Side-chain swaps in a nanobody against a YozE SAM-like domain

The starting design is a nanobody (VHH) modelled with all three CDRs against a largely helical, acidic face of a YozE SAM-like domain-containing protein.

Target sequence: MNFYNYMMKNHLNEKSPRGDLARDMKEDRDFPKNKTGKFKGWKRLIKNYLESQGACYDCMMTFEEAWKEYENCERKRLNLPLLKE

Starting nanobody: QVQLVESGGGVVQPGRSLRLSCAASGFTLSVYAMGWYRQAPGKQRELVASISPFSGSTNYADSVKGRFTISRDNSKNTMYLQMNSLKPEDTAVYYCAKAASMYGEGVFAYWGQGTQVTVSS

Numbering runs sequentially along each chain, with no antibody scheme. In CDR1, Thr28 hydrogen-bonds to target Asp20, Val31 rests on target Pro17 and Asp20, and Tyr32 hydrogen-bonds to target Asp24. CDR2 lays Phe54 over target Cys56, Asp58 and Cys59. CDR3 sets Met102 and Tyr103 against target Leu21 and its surroundings, with Ser101 beside target Asp24. Every structure and outcome here comes from computation, and none was measured at the bench. Each mutant is compared with its parent, the best design up to that point.

1. With p.Ser55Arg + p.Ser101Asp, predicted affinity falls sharply. In the parent, Ser55 grazes target Asp58 and Ser101 lies against target Asp24, but the mutant has no reliable binding pose. A carboxylate beside that Asp24 may be repelled, though the two swaps cannot be judged separately.

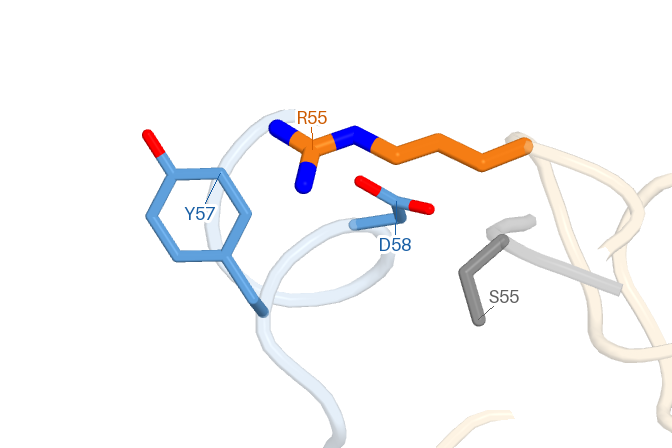
Binder p.Ser55Arg near target Tyr57 and Asp58, with the old side chain in gray, the new one in orange and target residues in blue. In every panel, a dashed line is a polar contact in that particular model; the text follows the consensus of the predictions, so the two can differ.

2. The pair p.Phe27His + p.Ser55Lys brings a large fall in predicted affinity. The parent's Phe27 and Ser55 only brush target Asp20 and Asp58, respectively, and the mutant cannot be placed with confidence. Such light contacts do not explain the loss.

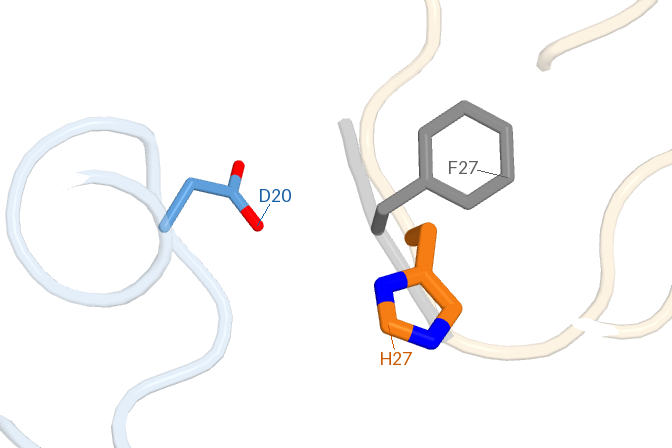
Binder p.Phe27His near target Asp20, with the mutant laid onto the parent's pose.

3. On its own, p.Val31Trp sends predicted affinity far down. Binder Val31 fits against target Pro17 and Asp20, whereas the tryptophan version finds no convincing position. An indole is probably too bulky for a spot that suits a small branched side chain.

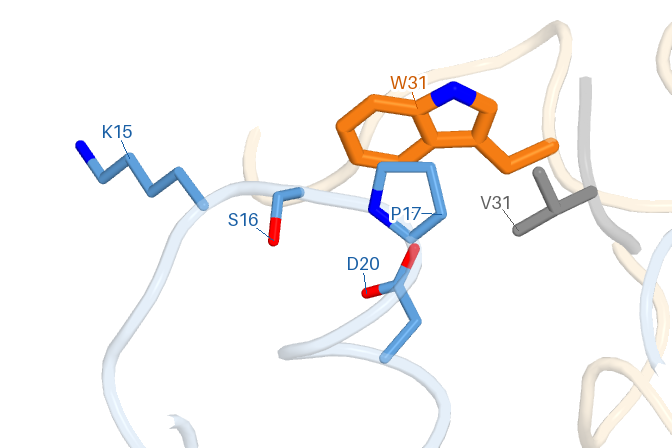
Binder p.Val31Trp beside target Lys15, Ser16, Pro17 and Asp20.

4. For p.Phe27Tyr + p.Thr28Gln, predicted affinity drops steeply. Binder Thr28 holds target Asp20 through both backbone and side-chain hydrogen bonds, while Phe27 hardly reaches it. The mutant's pose is uncertain. Glutamine may be too long to reproduce threonine's close-range bonding, and the swap at 27 may also contribute.

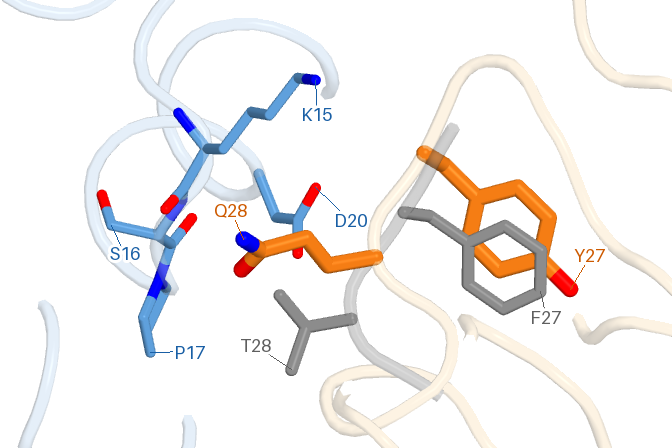
Binder p.Phe27Tyr + p.Thr28Gln with target Lys15, Ser16, Pro17 and Asp20.

5. The single swap p.Gly104Ser raises predicted affinity. Binder residue 104 only skims target Gln53 before and after, but nearby Met102 gains contact with target Pro17. Serine allows fewer backbone shapes than glycine, so it may help by steadying CDR3. This mutant becomes the parent.

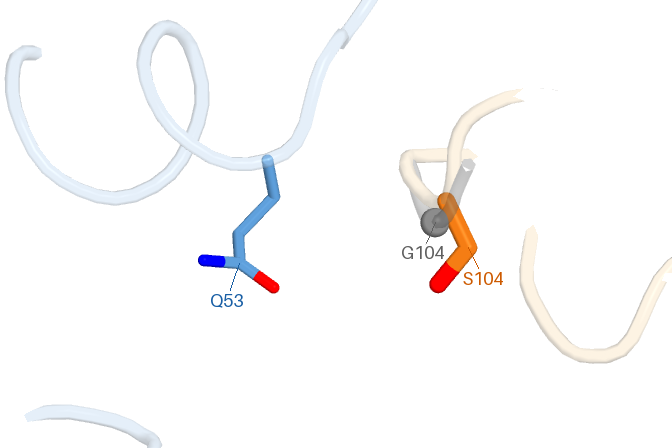
Binder p.Gly104Ser next to target Gln53.

6. With p.Phe54Asn + p.Ala100Val, predicted affinity falls. The binder's Phe54 covers target Cys56, Asp58 and Cys59, while asparagine meets only Asp58, with a hydrogen bond. Binder position 100 stays marginal to target Asp24. Elsewhere Thr28 picks up target Pro17, but Met102 loses it, Val31 leaves target Asp20, and Tyr103 loses a backbone bond to target Ala55. The new polar contact seems a poor trade for the ring's coverage.

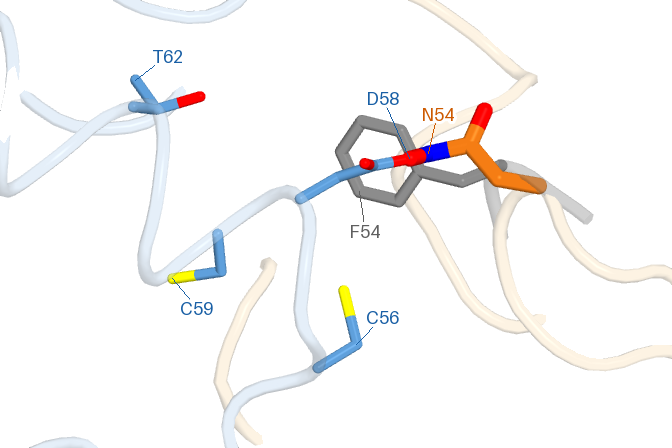
Binder p.Phe54Asn against target Cys56, Asp58, Cys59 and Thr62.

7. After p.Met102Asn, predicted affinity is far lower. Binder Met102 nestles among target Pro17, Asp20, Leu21 and Cys59, with its backbone bonded to target Asp24. No dependable pose emerges with asparagine, which is probably too short and polar for this largely nonpolar patch.

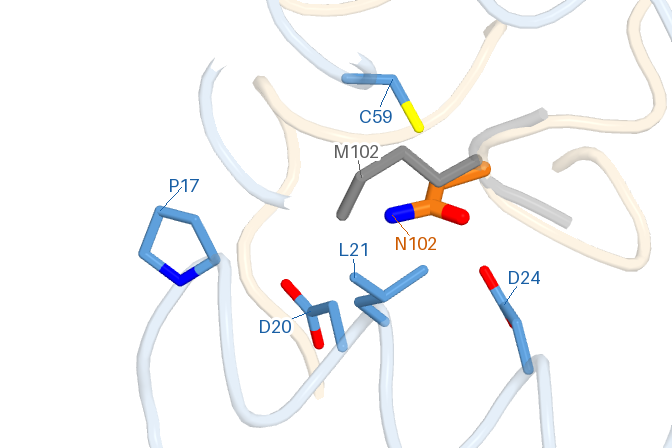
Binder p.Met102Asn among target Pro17, Asp20, Leu21, Asp24 and Cys59.

8. Combining p.Phe27His + p.Tyr32His lowers predicted affinity. Binder His32 keeps a hydrogen bond to target Asp24 but lacks tyrosine's packing there and on target Asp20, and His27 makes no lasting contact. The binder's Thr28 also loses its backbone bond to target Asp20, and Val31 and Met102 both come off target Pro17. This suggests a more loosely seated CDR1.

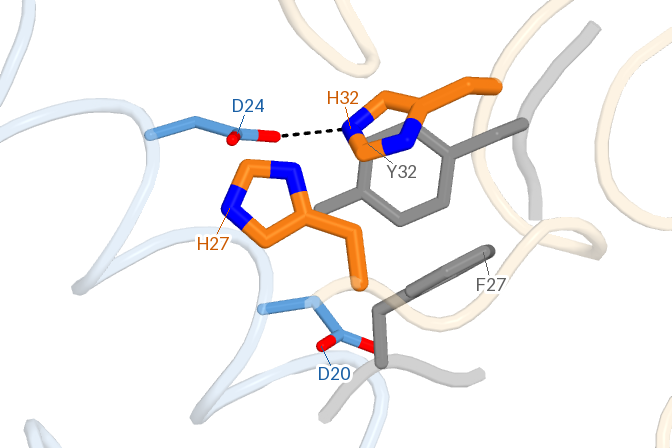
Binder p.Phe27His + p.Tyr32His with target Asp20 and Asp24.

9. With p.Phe54Tyr + p.Ser101Arg, predicted affinity rises. Binder Arg101 keeps serine's contact with target Asp24 and reaches on to form a salt bridge with target Asp28. Tyr54 retains target Cys56 and Asp58 but gives up Cys59, and binder Val31 slips off target Asp20. A positive charge on this acidic surface is the likeliest source of the gain, although neither swap is isolated. Both are carried forward.

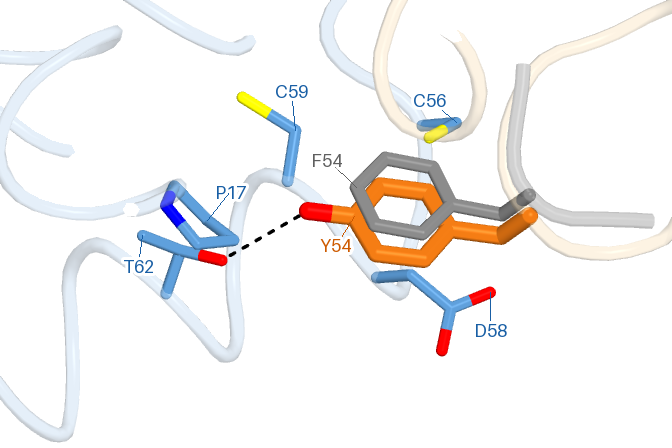
Binder p.Phe54Tyr with target Pro17, Cys56, Asp58, Cys59 and Thr62.

10. The double swap p.Arg101Lys + p.Met102Lys makes predicted affinity plunge. The parent has Arg101 paired with target Asp28 and Met102 against target Leu21 and Cys59, but the mutant's placement is too doubtful to read contacts from. Lysine preserves the charge at 101, so the stronger suspect is the charge added at the nonpolar site of 102.

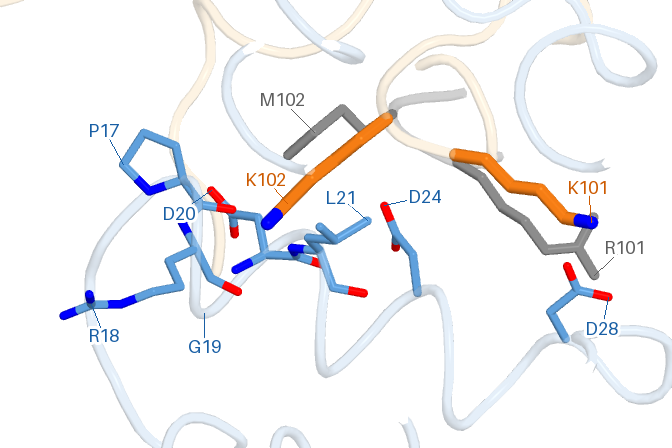
Binder p.Arg101Lys + p.Met102Lys laid onto the parent's pose, near target Pro17, Asp20, Leu21, Asp24 and Asp28.

11. For p.Val31Thr + p.Tyr54Phe, predicted affinity goes down. Binder Thr31 stays on target Pro17 and adds a hydrogen bond to target Asp20, while Phe54 touches target Cys56 and Asp58 just as tyrosine does. Binder Glu105 also gains a backbone bond to target Gln53. These contacts do not account for the fall, so extra hydrogen bonds are no guarantee of improvement.

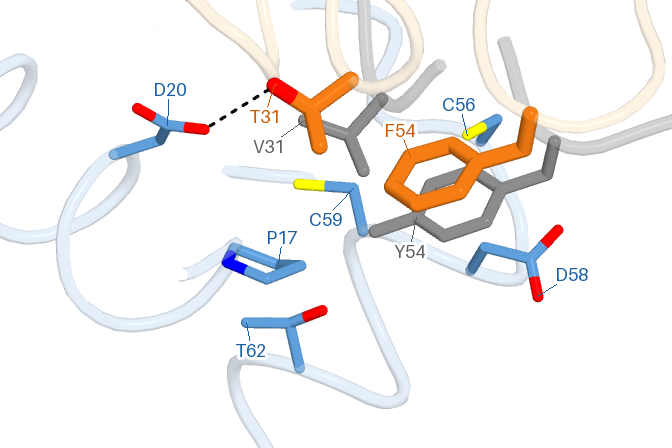
Binder p.Val31Thr + p.Tyr54Phe with target Pro17, Asp20, Cys56, Asp58 and Cys59.

12. With p.Tyr54Asn + p.Tyr103Val, predicted affinity falls a long way. Binder Tyr103 spans target Leu21, Leu50, Gln53 and Ala55 and hydrogen-bonds to target Asp28, while Tyr54 covers target Cys56 and Asp58. Without the two rings, no credible pose is found. Valine has neither tyrosine's reach nor its hydroxyl, which plausibly adds to any cost at 54.

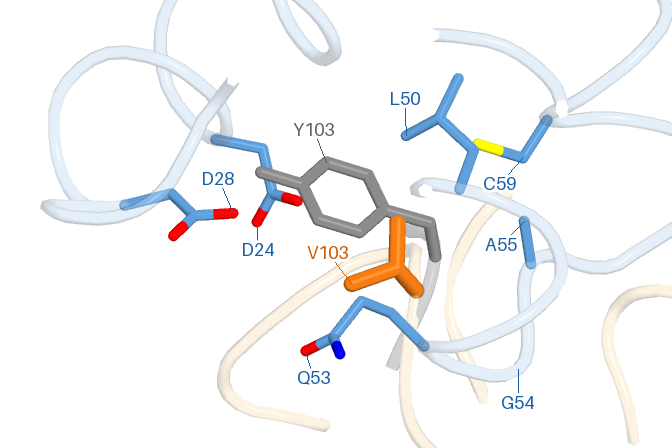
Binder p.Tyr103Val among target Asp24, Asp28, Leu50, Gln53 and Ala55.

13. Made alone, p.Tyr32His reduces predicted affinity. Binder Tyr32 lies across target Asp20 and Asp24 and hydrogen-bonds to the latter, whereas histidine here touches and bonds to Asp20 only. As in mutant 8, the smaller ring appears able to serve just one of these aspartates at a time.

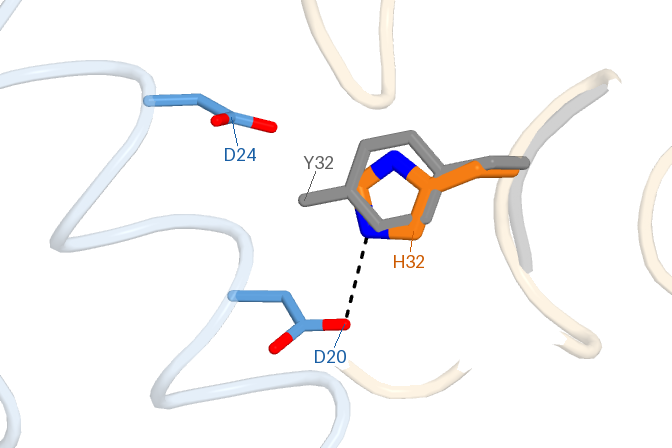
Binder p.Tyr32His beside target Asp20 and Asp24.

14. For p.Phe27His + p.Val31Met, the fall in predicted affinity is large. The parent's Val31 sits on target Pro17, with Phe27 at the fringe of target Asp20, and the mutant has no trustworthy pose. Crowding at 31 would agree with the tryptophan result, but His27 may share the blame.

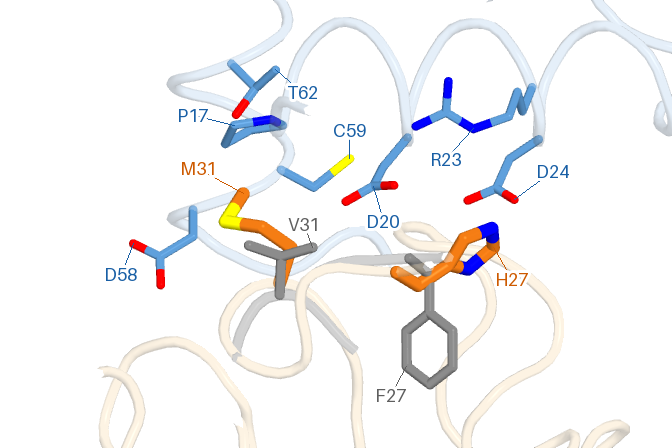
Binder p.Phe27His + p.Val31Met with target residues including Pro17, Asp20, Arg23 and Asp24.

15. Pairing p.Phe27Tyr + p.Tyr32Leu cuts predicted affinity severely. How this mutant sits is unresolved, but a leucine side chain cannot replace the hydrogen bond from binder Tyr32 to target Asp24. That is a likely cost, though it cannot be separated from changing Phe27, which scarcely meets target Asp20 and may instead support the CDR1 loop.

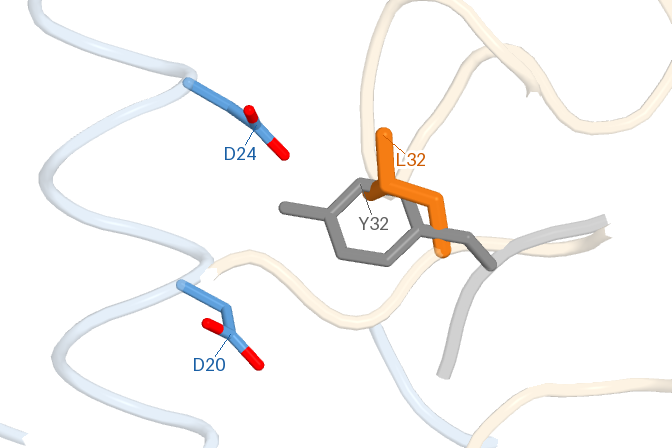
Binder p.Tyr32Leu near target Asp20 and Asp24.

16. With p.Val31Thr + p.Met102Glu, predicted affinity drops heavily. The parent's Val31 and Met102 both touch target Pro17, and the mutant settles into no clear pose. Glutamate would bring a negative charge to methionine's nonpolar site, close to target Asp20 and Asp24. That is probably the larger problem, although Thr31 may hurt too.

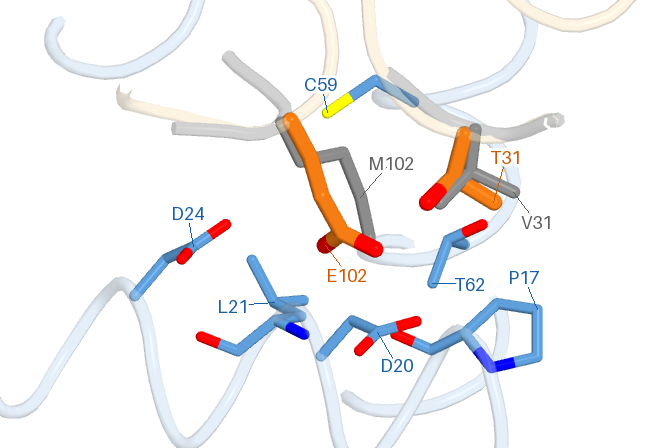
Binder p.Val31Thr + p.Met102Glu laid onto the parent's pose, with target Pro17, Asp20, Leu21, Asp24 and Cys59.

17. The combination p.Tyr54Phe + p.Glu105Pro lifts predicted affinity. Binder Glu105 only grazes target Gln53 and Gly54, whereas proline rests against that glycine. Binder Phe54 regains target Cys59, and Met102 extends to target Thr62. Proline may stiffen CDR3, and it removes a negative charge near an acidic target. The same swap at 54 accompanies a fall in mutant 11, which points toward proline without proving it. Both swaps pass into the parent.

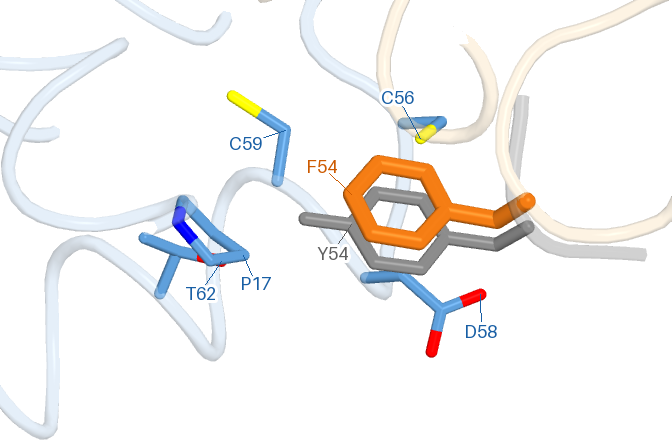
Binder p.Tyr54Phe with target Pro17, Cys56, Asp58, Cys59 and Thr62.

18. With p.Arg101Phe + p.Met102Phe, predicted affinity falls. Binder Phe101 lies on target Asp24, Glu27 and Asp28 but cannot form arginine's salt bridge. Phe102 keeps methionine's contacts except target Pro17. Elsewhere, binder Ser104 gains a hydrogen bond to target Gln53 and Phe54 loses target Cys59. The lost charge pair may explain the fall, while a nonpolar ring at 102 seems better tolerated than the polar replacements.

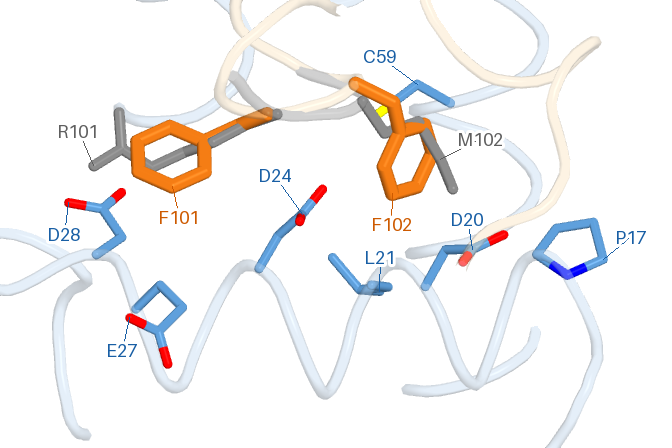
Binder p.Arg101Phe + p.Met102Phe with target Pro17, Leu21, Asp24, Glu27, Asp28 and Cys59.

The best design overall is mutant 17. It differs from the start by p.Ser101Arg + p.Gly104Ser + p.Glu105Pro, with position 54 back at phenylalanine. Its predicted affinity is far above that of the start, and its interface is modelled with confidence.

Final nanobody: QVQLVESGGGVVQPGRSLRLSCAASGFTLSVYAMGWYRQAPGKQRELVASISPFSGSTNYADSVKGRFTISRDNSKNTMYLQMNSLKPEDTAVYYCAKAARMYSPGVFAYWGQGTQVTVSS

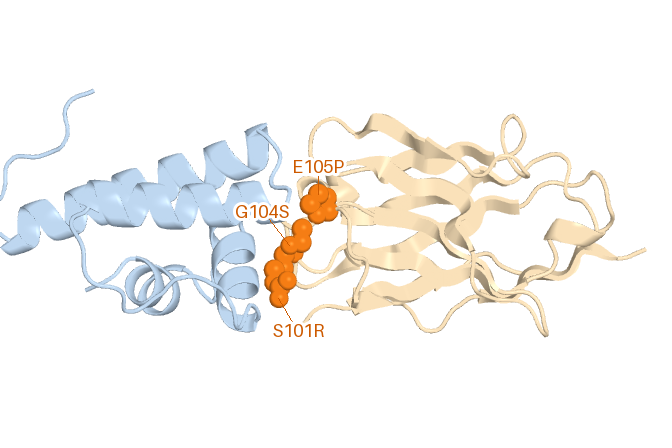
The whole final complex, with the target in pale blue, the binder in pale orange and the side chains that differ from the start as orange spheres.

For this target, the predictions favor a nonpolar center surrounded by partners for its aspartates. The center is binder Met102, against target Pro17, Leu21, Cys59 and Thr62, together with Tyr103, which covers target Leu21 and Leu50 and hydrogen-bonds to target Asp28. Around them, the preferred pairings are binder Thr28 with target Asp20, binder Tyr32 with target Asp24, and binder Arg101 with target Asp28. The binder also does best with a compact valine at 31, an aromatic ring at 54, and serine and proline at 104 and 105, where loop shape may matter as much as contact.

The predictions disfavor bulk at binder position 31, smaller substitutes for Tyr32, and polar or charged side chains at 102. On the weaker evidence of paired swaps, they also argue against an acid at 101, a positive charge at 55, removing the rings at 54 and 103, and altering Phe27 or Thr28.